# A nanobody against a bacterial SRPBCC family protein

Target, a bacterial SRPBCC family protein or possibly one domain of it: MRIRRRVSIEAAPETVWDVITDLRRASEWAPGFDDYPFISPDWPQQGSKATWRYHAGPLSFDFDLTITESLRGEALQITNRSLFGQGLEVYSFTNSGGITTVWYDGSDQPNEARLIEMMDRTMAGLKTYCERRAKEGSA

Starting nanobody: QVQLQESGGGLVQPGGSLRLSCAASGSILSSDVVGWYRQAPGKQREPVAISGALGITRYAEPVKGRFTISRDNAQNKVYLQMNSLKPEDTAVYYCWLVDAGTLEASWGQGTQVTVSS

The two are predicted to dock like this:
Amino acid sequence: MRIRRRVSIEAAPETVWDVITDLRRASEWAPGFDDYPFISPDWPQQGSKATWRYHAGPLSFDFDLTITESLRGEALQITNRSLFGQGLEVYSFTNSGGITTVWYDGSDQPNEARLIEMMDRTMAGLKTYCERRAKEGSA
Amino acid sequence: QVQLQESGGGLVQPGGSLRLSCAASGSILSSDVVGWYRQAPGKQREPVAISGALGITRYAEPVKGRFTISRDNAQNKVYLQMNSLKPEDTAVYYCWLVDAGTLEASWGQGTQVTVSS
């Protein structure tokens, strides 16, 4: 199934792209993204891989990620594989007047209404985090 | 929140068979992950069987070849066929479901299986 979202962020597109791809710090803006048993040394280059481990109480589920397009500040495409199936996540970045618009397109995602709500919260967290960093960097 | 209820447990002799059922209060999507775990008295709970998307199944080593997980998404049910039962299979068996969209887990109340002569 398909999920499309966008968010406008007052930060450089390279700053936003760097935040999305820094998996070791993802939990600072996206709670629950805090266990990565594997991140390849070339992450986030095209072809690089990572594993995200999701915990549901005593259960754990691995999501195997592969970057299929990586253009810093412009484009990011990631495939994922898990016991829940396969998916493709596409990010694109445009900047106008100091505002970066991040376009997210998630195809072959699980079709649940609550996934949309979770994505909206995650995108809001990304916005707040990136804008704080941009202000700190300009101070 | 999906509610889960197990049934089909009971007392059976070694070498016997049981079929456990797990009824869900809501829809089970083909992309949801479902499974069973068990807990014997005084022991830690342990995984038994998993059914994932695209027909993927996985089993704990002690039950491979004897137990089969299956699902009927149209009826919102999960099954565990247990053949060639052994005394060490005695435990409370719990079904679980993880929602593919939210990744939230649901757990059943458990059903007792006792393998004894």

Numbering is sequential along each chain and follows no antibody scheme. The site on the target combines strand residues (Trp52, Tyr54, Ala56, Leu59, Phe61, Phe63), loop residues (Gly57, Pro58, Leu83 to Gly85, Gln109, Pro110) and helical residues (Arg114, Leu115, Met118). The structures and binding outcomes here are all predictions, with no measurements behind them. Each step alters the nanobody and is compared with the running best, initially the starting design.

## The hydrophobic face, from Ala56 to Phe84

The first step is A105F, in CDR3, where Ala105 only grazes target Ala56. It is predicted to diminish binding. The ring reaches target Ala56, Gly57, Pro58 and Leu59, but the nanobody's Trp107 loses Leu59, so the phenylalanine may be crowding out a neighbor.

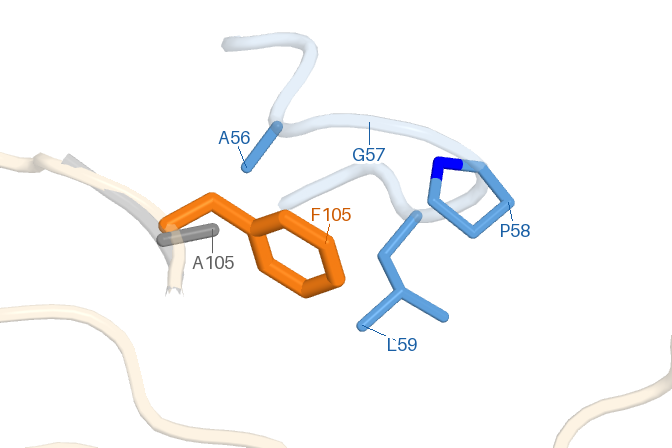
A105F beside target Ala56, Gly57, Pro58 and Leu59, with the old side chain gray, the new one orange and target residues blue. Only one of the repeated predictions is pictured each time, with dashes for its possible hydrogen bonds; the text follows the consensus of the predictions, so the two can differ.

A53P alters a CDR2 alanine that rests on target Phe84 and forms a backbone hydrogen bond with target Leu83. The calculation strongly disfavors it and cannot place the nanobody reliably. Proline lacks an amide hydrogen and restricts the backbone, either of which could spoil that bond.

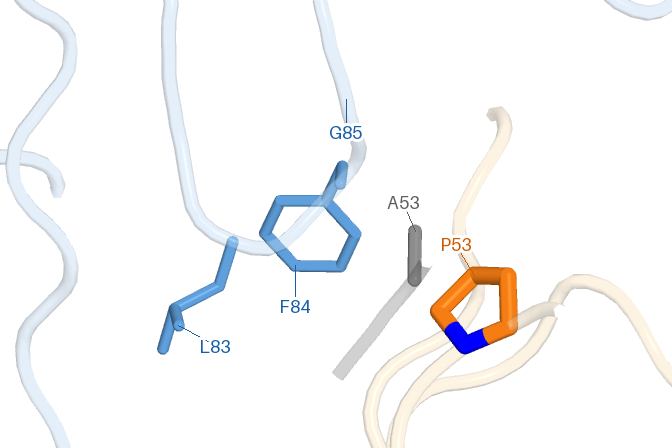
A53P with target Leu83, Phe84 and Gly85.

Next comes W96Y+V98L. In CDR3, Trp96 lies against target Leu59 and Phe61, and Val98 against target Phe61 and Phe84. The variant is predicted to bind much more weakly, with no dependable binding geometry. Reshaping two side chains around the same target ring may upset a close fit, though neither can be blamed individually.

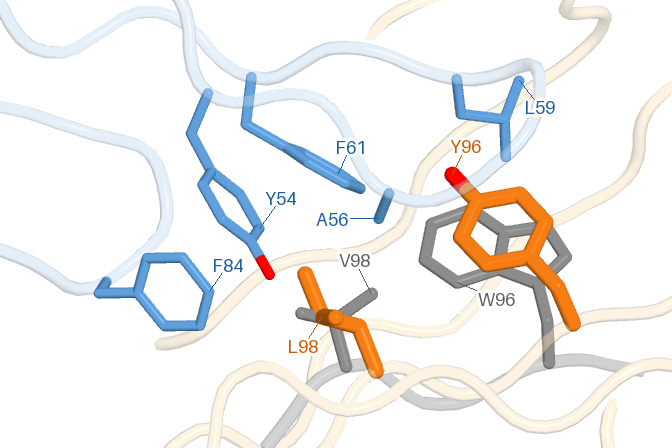
W96Y+V98L among target Tyr54, Ala56, Leu59, Phe61 and Phe84.

A105Q returns to the alanine that brushes target Ala56. Predicted binding falls sharply, and the nanobody's placement is again uncertain. A polar amide probably suits this nonpolar patch poorly.

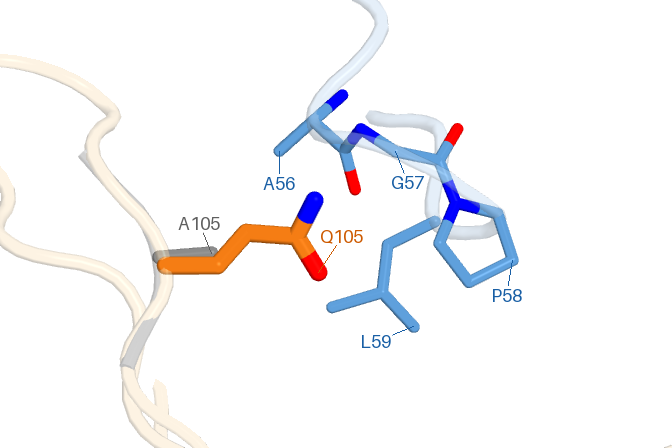
A105Q, laid onto the earlier design's pose, near target Ala56, Gly57, Pro58 and Leu59.

A105L puts leucine in place of that same lightly engaged alanine. This is predicted to boost binding and becomes the running best. Leu105 settles against target Ala56 and Leu59, apparently adding hydrophobic surface without the bulk of a ring.

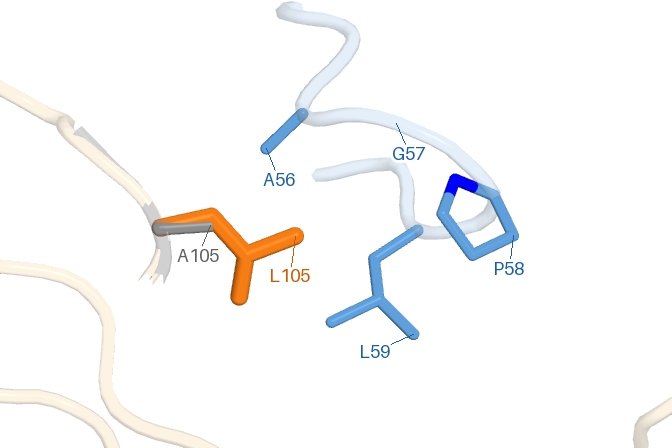
A105L facing target Ala56, Gly57, Pro58 and Leu59.

## The rim and the flanks of CDR3

In S31N+L54E, Ser31 of CDR1 skims target Phe84 and Pro110, while Leu54 of CDR2 has no lasting target contact. The calculation favors the pair, and both are carried forward. Asn31 only brushes Phe84, Glu54 stays unengaged, and the nanobody's Ala100 loses its packing against Pro110. The contacts explain neither the gain nor which replacement supplies it.

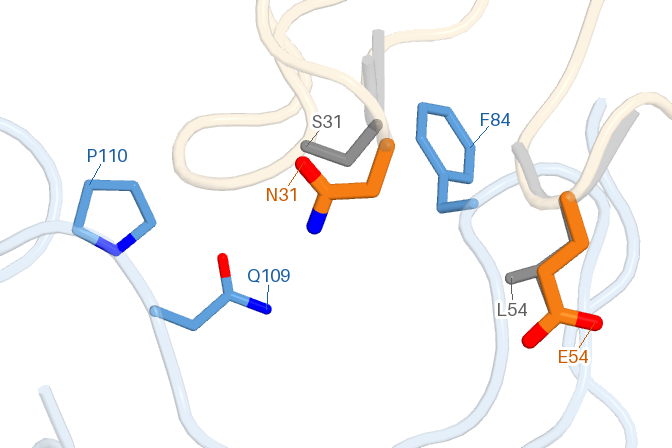
S31N+L54E, with target Phe84, Gln109 and Pro110.

R58Y+A100S changes CDR2's Arg58, which leans on target Leu83, and CDR3's Ala100, which grazes target Phe84. Predicted binding is about the same, so the running best stands. Tyr58 makes no persistent contact, and Ser100 lightly touches Phe84 and Pro110, suggesting that little rests on the lost Leu83 contact.

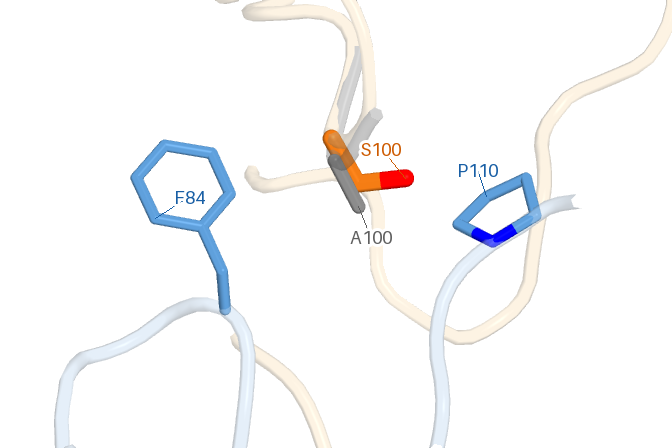
A100S near target Phe84 and Pro110.

L29I+L105R involves Leu29 of CDR1, against target Pro110, and Leu105, against target Ala56 and Leu59. This variant is predicted to bind more weakly. Ile29 retains Pro110, whereas Arg105 keeps Ala56 but loses Leu59. A charge on the nonpolar patch is the likelier cause, although the step does not isolate it.

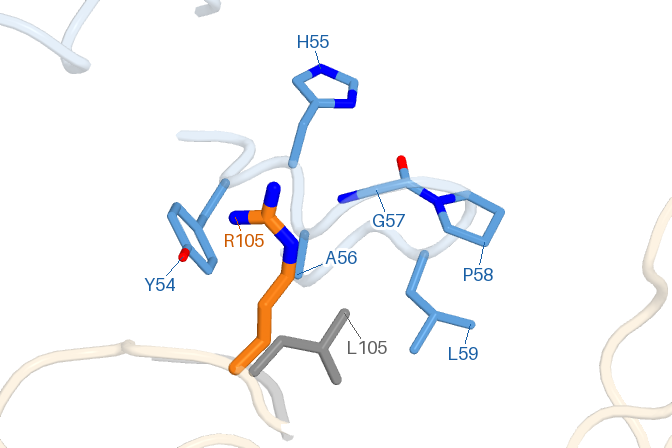
L105R alongside the target stretch from Tyr54 to Leu59.

## Around Leu83 and Phe61

R58I replaces the arginine resting on target Leu83. The calculation is essentially indifferent, and arginine stays. Isoleucine makes the same contact, so the charge seems dispensable.

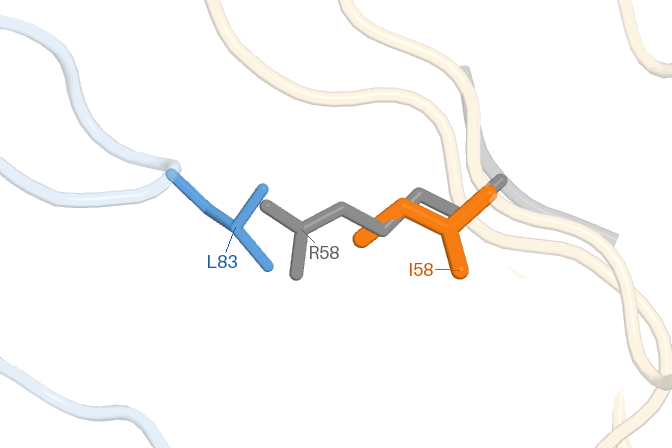
R58I next to target Leu83.

W96I exchanges the tryptophan spanning target Leu59 and Phe61 for isoleucine. It is disfavored by the calculation. Ile96 loses Phe61 and scarcely reaches Leu59. The nanobody's Ala100 gains packing against Phe84, and its Trp107 against Leu59, but these apparently cannot make up for the broad indole ring.

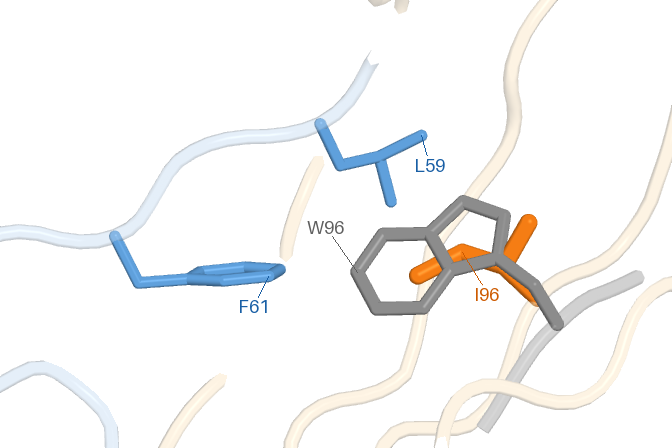
W96I opposite target Leu59 and Phe61.

With R58L, leucine takes the arginine's place beside target Leu83. Predicted binding hardly moves, and the replacement is not kept. Leu58 also contacts Leu83, and the position looks tolerant of quite different side chains.

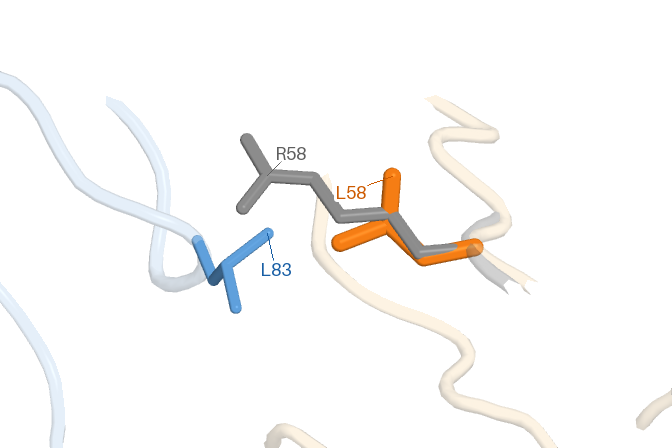
R58L beside target Leu83.

G52T adds a side chain to a CDR2 glycine in faint contact with target Leu83. The replacement is predicted to diminish binding. Thr52 packs against Leu83 and the nanobody's Ala100 gains Phe84, but its Val33 loses target Phe61. The added bulk may shift the nanobody away from a more valuable contact.

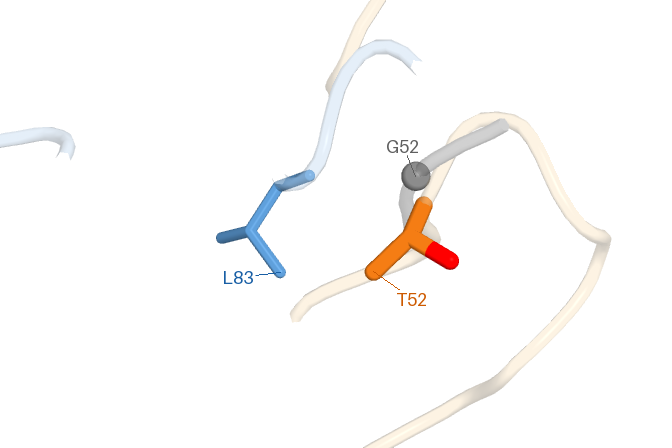
G52T with target Leu83.

## Toward the Gln109 loop and the aromatic strands

N31D puts a negative charge where Asn31 brushes target Phe84. The calculation finds no real difference, and asparagine remains. Asp31 makes the same glancing contact, probably too peripheral for its charge to matter.

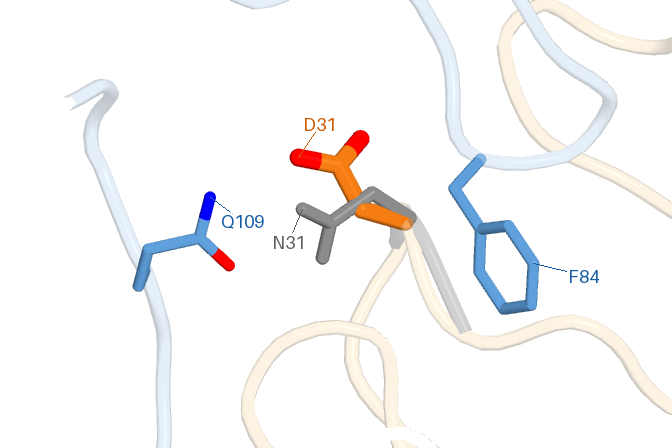
N31D near target Phe84 and Gln109.

D99N concerns a CDR3 aspartate that pairs with target Arg114 in the starting design but sits near target Glu112 in the running best. The variant is predicted to bind more tightly and becomes the new running best. Asn99 only grazes target Phe84, so the gain likely comes from relieving charge repulsion while keeping a similar shape.

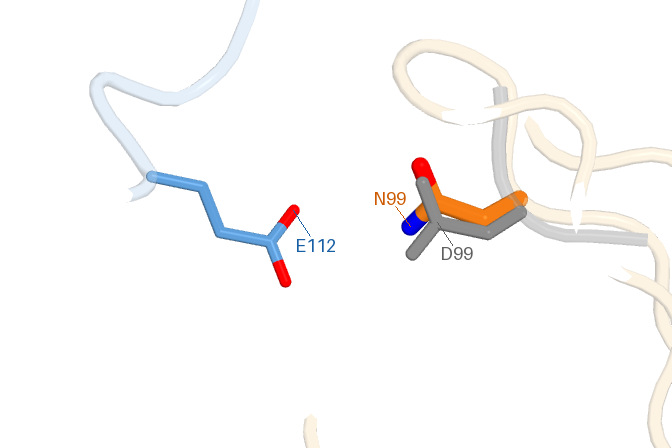
D99N with target Glu112.

W96F+A100L changes the tryptophan on target Leu59 and Phe61, along with the alanine skimming target Phe84 and Gln109. The calculation disfavors it heavily. Phe96 holds Leu59 but loses Phe61, while Leu100 presses against Phe84 and Pro110. Elsewhere, the nanobody's Leu29 leaves target Pro110, its Thr102 leaves target Leu115, and its Gly101 loses a backbone hydrogen bond to Gln109. The smaller ring, the larger side chain at 100, or both may displace CDR3.

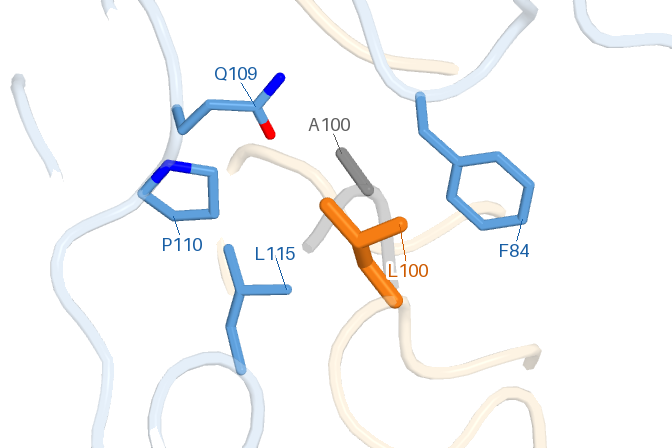
A100L among target Phe84, Gln109, Pro110 and Leu115.

L103F+L105M alters two CDR3 leucines. Leu103 nestles among target Trp52, Tyr54, Phe63 and Phe84, with a backbone hydrogen bond to Tyr54, while Leu105 covers target Ala56 and Leu59. The pair is predicted to diminish binding greatly. Met105 preserves the leucine's contacts, but Phe103 loses Trp52 and the hydrogen bond, and the nanobody's Gly101 loses its bond to target Gln109. A ring too large for the aromatic pocket is plausible, though the methionine may contribute.

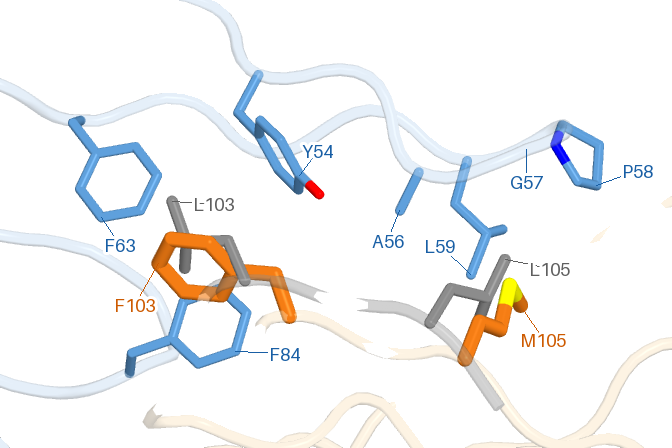
L103F+L105M against target Tyr54, Ala56 to Leu59, Phe63 and Phe84.

## The whole interface

The best design overall carries S31N+L54E+D99N+A105L. It is predicted to bind far more tightly than the starting nanobody, and its interface is modelled with confidence.

Final nanobody: QVQLQESGGGLVQPGGSLRLSCAASGSILSNDVVGWYRQAPGKQREPVAISGAEGITRYAEPVKGRFTISRDNAQNKVYLQMNSLKPEDTAVYYCWLVNAGTLELSWGQGTQVTVSS

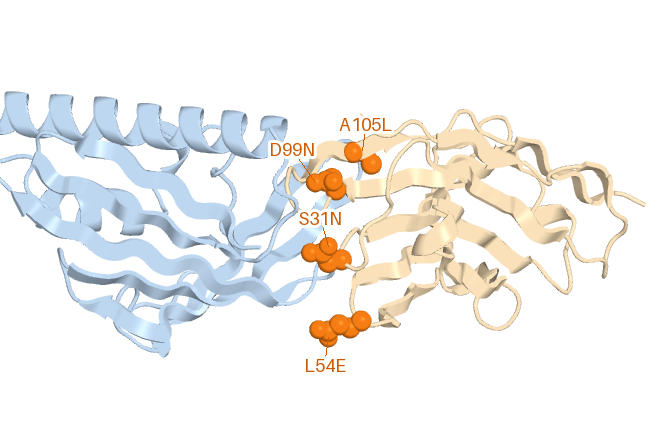
The final complex, with the target pale blue, the nanobody pale orange and side chains that differ from the start as orange spheres.

The predictions favor a closely fitted hydrophobic surface built mainly from CDR3. The nanobody's Trp96 spans target Leu59 and Phe61, its Val98 and Val33 meet target Phe61 and Phe84, and its Leu103 occupies the aromatic pocket. Leucine is the best side chain tried at 105, covering target Ala56 and Leu59, with framework Tyr37 and Trp107 against target Pro58. On the other flank, the nanobody's Leu29 meets target Pro110, its Thr102 meets target Leu115 and Met118, and its Glu104 forms a salt bridge with target Arg114.

The calculations also favor preserving the backbone hydrogen bonds from the nanobody's Ala53, Gly101 and Leu103 to target Leu83, Gln109 and Tyr54, respectively. They prefer glycine to threonine at nanobody position 52 and a neutral amide to an acid at 99, while 31 and 58 tolerate the alternatives tried. They argue against proline at 53, a smaller side chain at 96, and aromatic or polar residues at 105. Charge at 105 and extra bulk at 98, 100 or 103 also look unfavorable, though these appear only in paired replacements.